Nanobody designs against the rRNA maturation RNase YbeY

The binder covered a mixed surface on YbeY from Lentisphaerota: strands carrying aromatic, aliphatic and polar side chains, a leucine-rich helix with the loop that follows it, and a nonpolar patch around a methionine and a phenylalanine. All structures and outcomes here were computed, and none was tested by experiment.

Target sequence: MKILLHKSPHAPALRQRRQLLALLRRAQQLLAGENSCERGVLQVVLLGRQEMAALNGLHLQHQGATDVITYDFRNGPEPEMFLDEDCVMAEIYLCPEVAAEVSGKYQQSRSRELILYALHGLLHLYGEDDLTLEDRASMRAAEERLLSALAQEFDLDAVAAF

Starting binder, a 114-residue nanobody: QVQLVESGGGLVQAGGSLRLSCAASGSIFSFVTIGWYRQAPGKQRELVAAINVAGDTKYADSVKGRFTLSRDNAKNTVYLQMNSLKPEDTAVYYCNVMSFNPYWGQGTQVTVSS

Residues were numbered sequentially along each chain, with no antibody numbering scheme. At the start, the binder's CDR1 lay across the target's strands and helix, CDR2 met the target's His6 and Gln43, and CDR3 reached the target's Tyr71, Phe73, Leu58 and His59. Each design was made from the current lead and compared with it, beginning with the starting nanobody.

Design 1. The replacement examined was lysine 58 to arginine in CDR2, and predicted binding held about level. Lysine had rested against the target's Met81, and arginine also reached Phe82 and Met89. Elsewhere, the binder's Ser27 gained a hydrogen bond to the target's Glu51. Both side chains offer a long aliphatic stem and a positive tip, which may explain why they served this nonpolar patch about equally. Lysine was retained.

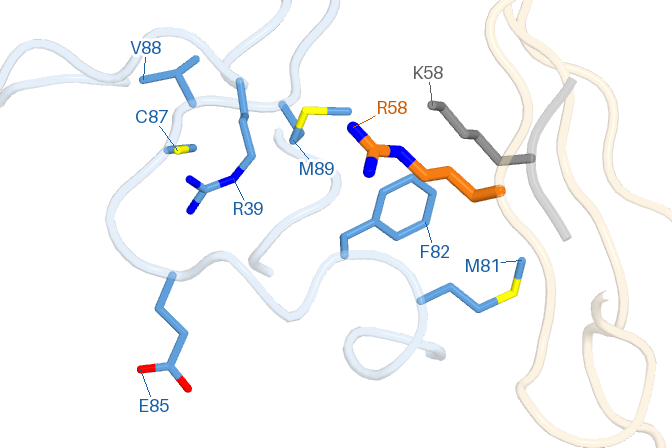
Lysine 58 to arginine, with the old side chain in gray, the new one in orange and target residues, including Met81, Phe82 and Met89, in blue. The close-ups each come from a single predicted structure, whose polar contacts are dashed; the text goes by what most predictions agree on, which may be fewer bonds.

Design 2. In silico, proline 102 to aspartate in CDR3 raised affinity for the target. Proline had made no consistent contact, whereas aspartate lay against the target's His59 and Leu60 and formed a hydrogen bond to the Leu60 backbone. The binder's Tyr103 also reached the target's Leu60, and its Val32 met the target's Tyr93. Proline restricts the backbone and has no amide hydrogen to donate, so its removal may have let CDR3 settle against this loop. This design became the current lead.

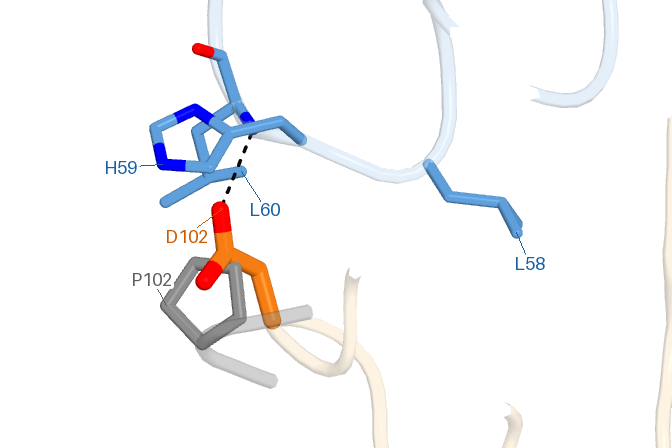
Proline 102 to aspartate, beside the target's Leu58, His59 and Leu60.

Design 3. Isoleucine 28 to threonine in CDR1 and tyrosine 59 to phenylalanine in CDR2, against the current lead: predicted binding was worse. Isoleucine had touched the target's Glu51 and Leu55, but the smaller, more polar threonine kept only Glu51. Binder position 59 grazed the target's Met81 with either ring, while the binder's Lys58 lost its contact with that methionine. Reduced nonpolar cover of the helix was a plausible cause, although the two replacements were not tested separately. Neither was kept.

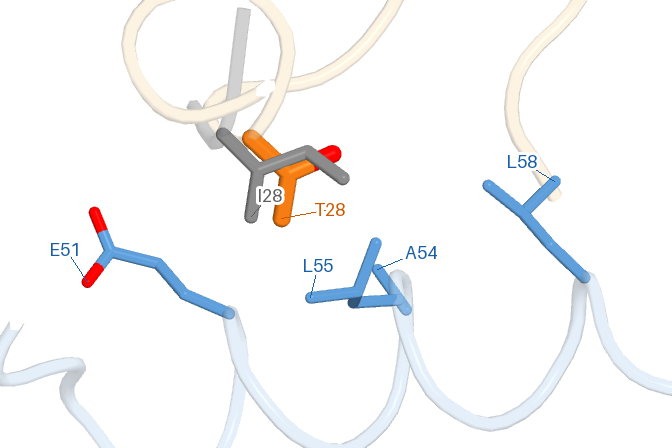
Isoleucine 28 to threonine, near the target's Glu51, Ala54, Leu55 and Leu58.

Design 4. Valine 53 to leucine in CDR2, together with phenylalanine 100 to alanine in CDR3, left the binder predicted to bind far more tightly. Leucine kept valine's contact with the target's His6 and added Gln43. Phenylalanine had touched the target's Leu55, Leu58, His59 and Ile69, of which alanine retained Leu58 and His59. The binder's Leu47 gained the target's Pro77, while the binder's Met98 lost a backbone hydrogen bond to the target's Tyr71. The longer leucine may have fitted the strands better, or the smaller alanine may have eased crowding, but the credit could not be divided. Both replacements entered the current lead.

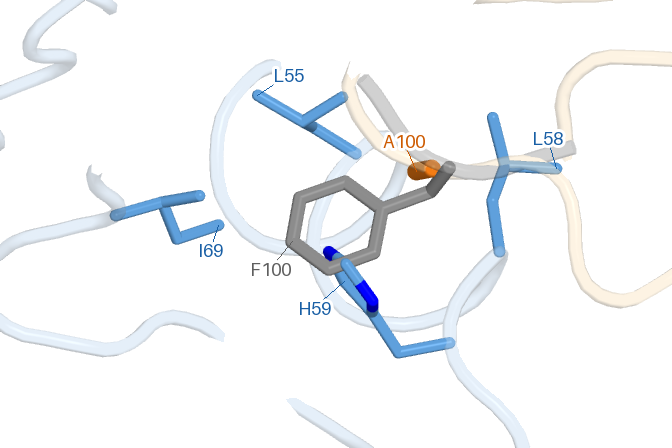
Phenylalanine 100 to alanine, among the target's Leu55, Leu58, His59 and Ile69.

Design 5. Next came asparagine 52 to serine in CDR2, for which predicted binding worsened. In the current lead, asparagine only brushed the target's Gln43, and serine did the same. The contacts therefore did not explain the loss. Asparagine might have helped to shape its own loop, and it stayed in place.

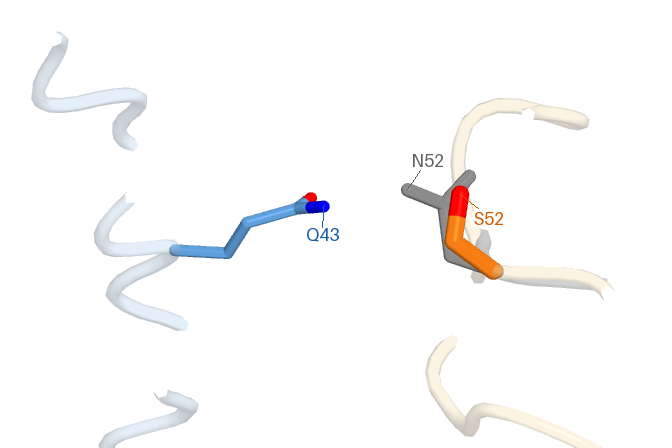
Asparagine 52 to serine, near the target's Gln43.

Design 6. In the model, threonine 33 to tyrosine in CDR1 sharply lowered affinity. Threonine had sat against the target's Phe73 while forming a hydrogen bond to Glu91. Tyrosine touched Phe73, Phe82 and Glu91 but lacked that bond. The binder's Ala50 also lost the target's Phe82, and its Met98 lost the target's Tyr71. The site appeared to suit a short side chain with a well-placed hydroxyl, and the large ring probably displaced its neighbours. The replacement was dropped.

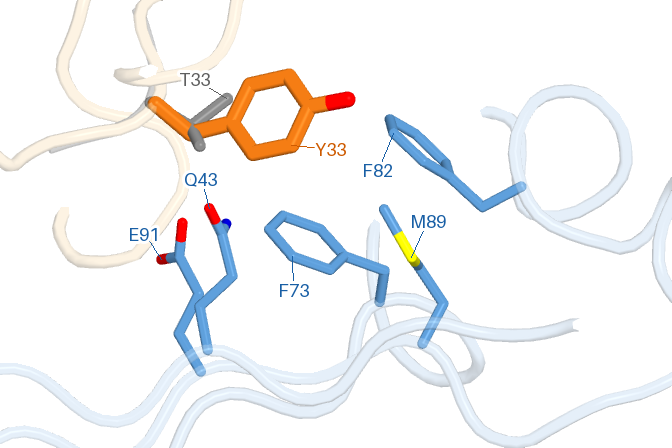
Threonine 33 to tyrosine, with the target's Phe73, Phe82 and Glu91.

Design 7. Alanine 100 to aspartate in CDR3, compared with the current lead: the prediction for binding was much worse. Alanine had fitted against the target's Leu58 and His59, whereas aspartate made only a glancing contact with His59. The binder's Ile28 shifted too, trading the target's Leu47 for Ala54. A carboxylate is costly to remove from water without a polar partner, and this largely nonpolar site probably offered too little in return. Alanine was retained.

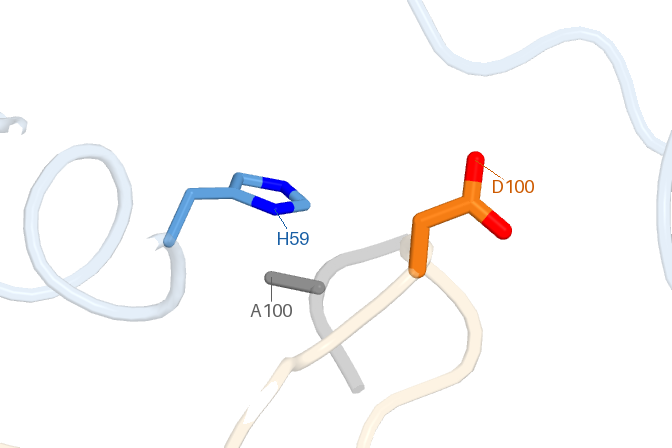
Alanine 100 to aspartate near the target's His59, with the old binder laid onto the new pose.

Design 8. Isoleucine 28 to leucine in CDR1 was expected to leave the binder holding the target more tightly. Leucine preserved isoleucine's contacts with the target's Leu47, Glu51 and Leu55 and added Ala54. At the target's Tyr93, the binder's Ser99 gained a contact and its Phe31 lost a backbone hydrogen bond. The two isomers are similarly hydrophobic, so shape was the likely difference: leucine branches farther from the backbone and may have followed the helix surface more closely. This design became the current lead.

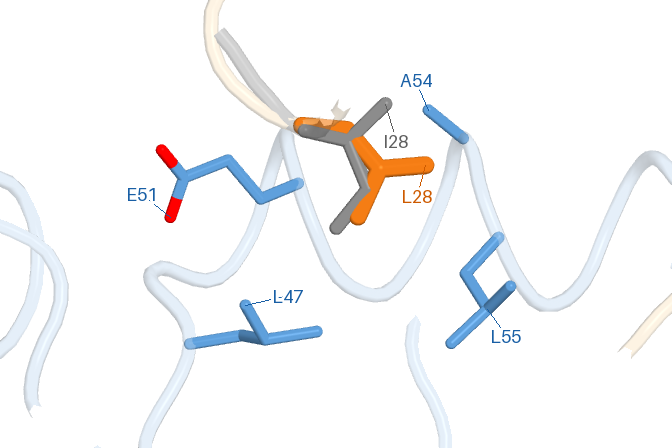
Isoleucine 28 to leucine, against the target's Leu47, Glu51, Ala54 and Leu55.

Design 9. The pair examined here was leucine 28 to arginine in CDR1 and alanine 100 to tyrosine in CDR3, and predicted binding deteriorated greatly. Leucine had covered the target's Leu47, Glu51, Ala54 and Leu55, and alanine had met Leu58 and His59. The variant could not be placed reliably on the target, so no new contacts could be assigned. A charge among the leucines, a bulky ring beside the helix, or both might have disturbed the fit. Neither replacement was kept.

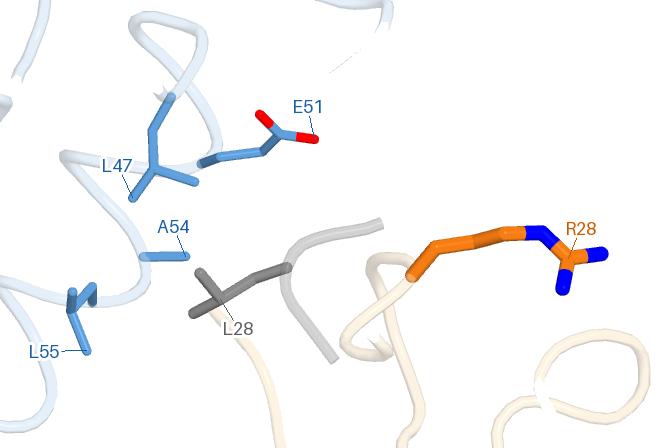
Leucine 28 to arginine near the target's Leu47, Glu51, Ala54 and Leu55, with the variant laid onto the earlier design's pose.

Design 10. In silico, alanine 50 to isoleucine in CDR2 with aspartate 102 to glutamate in CDR3 lowered affinity. Isoleucine added the target's Phe73 to alanine's contact with Phe82. Glutamate reproduced aspartate's contacts with the target's His59 and Leu60, including the hydrogen bond to the backbone. The binder's Lys58 gained the target's Met89, but its Met98 lost the target's Phe82. Isoleucine may have crowded Met98 away from that ring, although a cost from the longer glutamate could not be excluded. The current lead was unchanged.

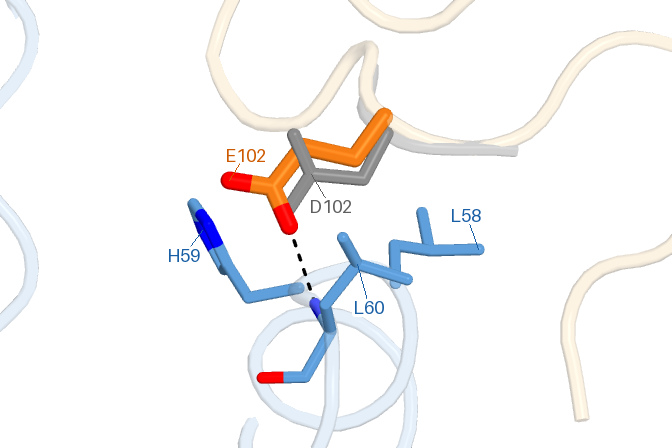
Aspartate 102 to glutamate, beside the target's Leu58, His59 and Leu60.

Design 11. Serine 27 to arginine in CDR1, against the current lead: computed binding was far worse. Serine had formed a hydrogen bond to the target's Glu51. Arginine still touched Glu51 but bonded to His10 instead, so opposite charges did not ensure a pairing. Farther off, the binder's Phe31 and Met98 regained backbone hydrogen bonds to the target's Tyr93 and Tyr71, while its Leu47 and Ser99 lost the target's Pro77 and Tyr93. This suggested that the long side chain had shifted the binder's seating. Serine was retained.

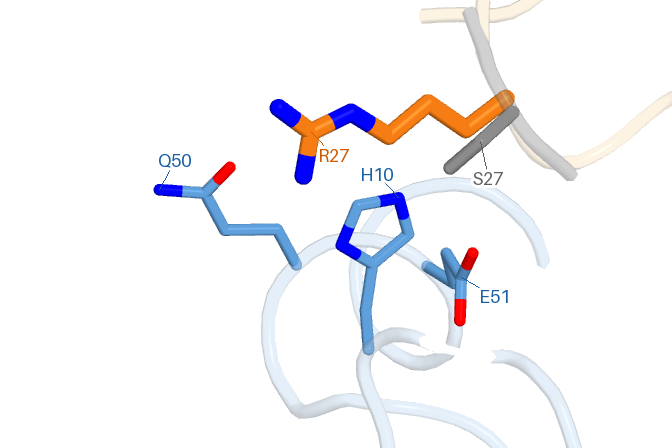
Serine 27 to arginine, near the target's His10, Gln50 and Glu51.

Design 12. Tyrosine 103 to phenylalanine in CDR3 left the binder, by prediction, binding about as tightly as before. Both rings lay against the target's Leu58 and Leu60. The ring therefore seemed to supply the useful contact with these leucines, with little contribution from the hydroxyl. The current lead kept its tyrosine.

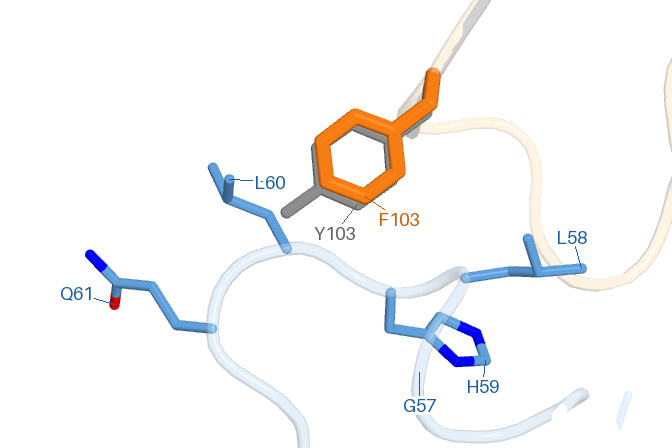
Tyrosine 103 to phenylalanine, along the target's Leu58, His59 and Leu60.

Design 13. The next replacement was aspartate 102 to glycine in CDR3, and predicted binding held roughly steady. Aspartate's contacts with the target's His59 and Leu60 disappeared, along with its hydrogen bond. Glycine instead bonded backbone to backbone with the target's Leu58, and the binder's Val2 gained the target's Ala54. A negative charge was thus apparently unnecessary here, and the gain in design 2 may have come from removing proline and allowing some hydrogen bond to the target's backbone. Aspartate remained in the current lead.

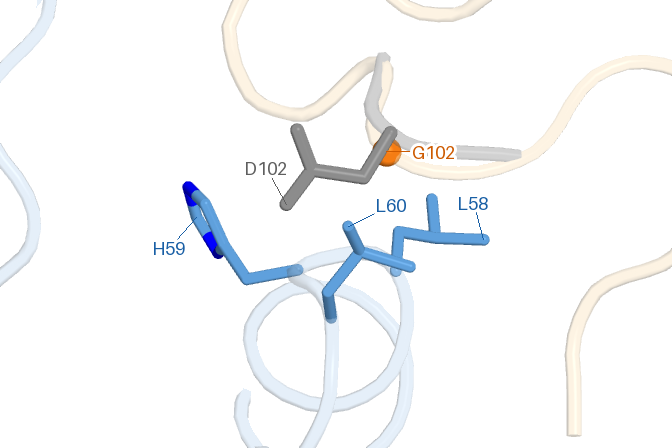
Aspartate 102 to glycine, with the target's Leu58, His59 and Leu60.

Design 14. In the model, serine 27 to tryptophan in CDR1 greatly reduced affinity. Tryptophan lay on the target's Ala54, Leu55 and Leu58 but gave up serine's contact and hydrogen bond with Glu51. Arginine had also lost that bond, so two chemically different large side chains pointed to the same inference: this position suited a small partner for Glu51. The replacement was dropped.

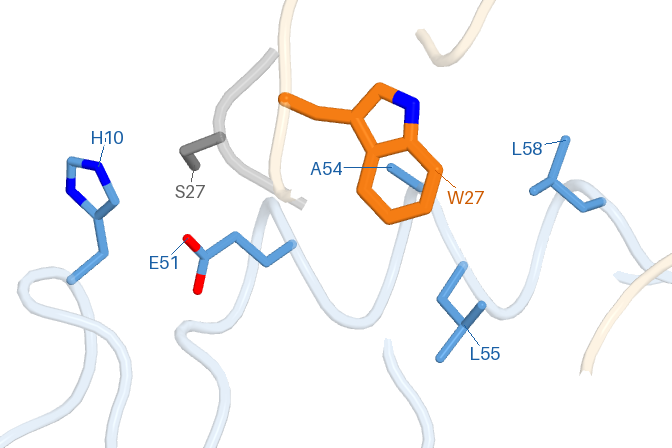
Serine 27 to tryptophan, near the target's Glu51, Ala54, Leu55 and Leu58.

Design 15. Phenylalanine 31 to methionine in CDR1, compared with the current lead: predicted binding was about equivalent. Methionine kept the contacts with the target's Ser8, Val45 and Leu47 and lost the one with Pro9. A flexible nonpolar chain evidently could cover these strand residues about as well as an aromatic ring. Phenylalanine was retained.

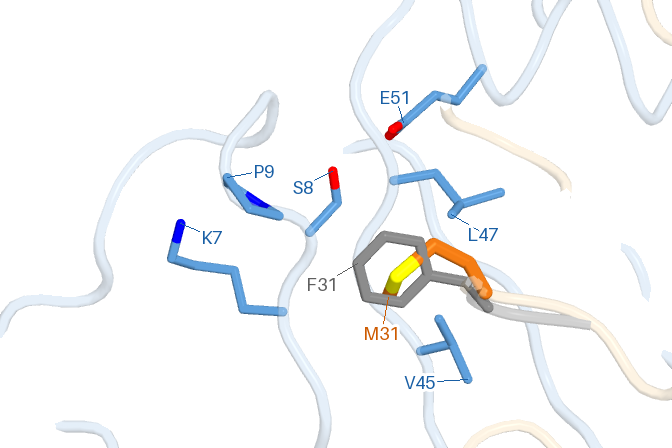
Phenylalanine 31 to methionine, over the target's Ser8, Pro9, Val45 and Leu47.

Design 16. Leucine 53 to phenylalanine in CDR2 was predicted to leave the binder holding the target much less tightly. Phenylalanine kept leucine's contacts with the target's His6 and Gln43 and added Val45, so the contacts alone did not account for the result. The rigid ring may have been too bulky for a site that had accommodated valine and leucine. Leucine was retained.

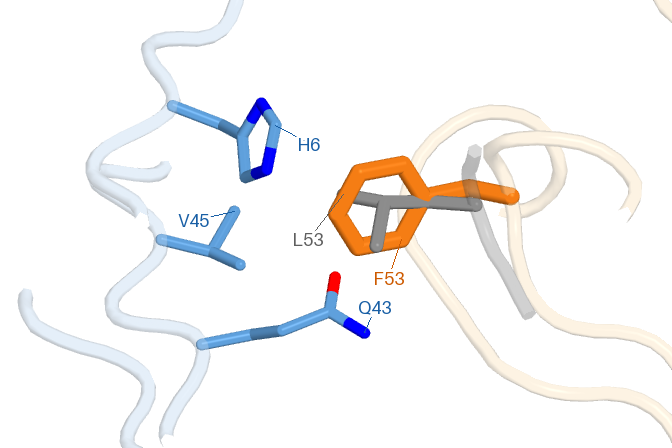
Leucine 53 to phenylalanine, against the target's His6, Gln43 and Val45.

The best overall was design 8, which carried isoleucine 28 to leucine, valine 53 to leucine, phenylalanine 100 to alanine and proline 102 to aspartate. It was predicted to bind far better than the starting nanobody, and its interface was modelled with confidence.

Final sequence: QVQLVESGGGLVQAGGSLRLSCAASGSLFSFVTIGWYRQAPGKQRELVAAINLAGDTKYADSVKGRFTLSRDNAKNTVYLQMNSLKPEDTAVYYCNVMSANDYWGQGTQVTVSS

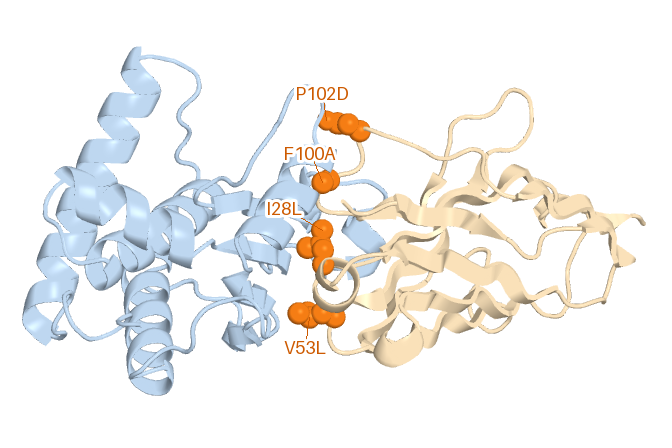
The final complex, with the target in pale blue, the binder in pale orange and the side chains that differ from the start as orange spheres.

Along the target's helix, the predictions favored leucine at binder position 28, covering the target's Leu47, Ala54 and Leu55, and a small serine at 27, bonded to the target's Glu51. Over the strands, they favored threonine at 33 for its hydrogen bond to the target's Glu91, phenylalanine or methionine at 31, and asparagine over serine at 52. Leucine at 53 and alanine at 100 were favored as a pair. Beside the target's Leu58 to Leu60, the binder did well with aspartate or glycine at 102 and either tyrosine or phenylalanine at 103. The binder's Leu47, Ala50, Lys58 and Met98 covered the patch around the target's Met81 and Phe82, with arginine an equal alternative at 58.

The predictions argued against large side chains at binder positions 27 and 33, phenylalanine at 53, aspartate at 100 and proline at 102. Threonine or arginine at 28, tyrosine at 100 and isoleucine at 50 were also suspect, though each was tried only alongside another replacement. Overall, this surface favored modestly sized nonpolar side chains and short hydrogen-bonding ones, and added bulk often lowered predicted affinity even when it reached more of the target.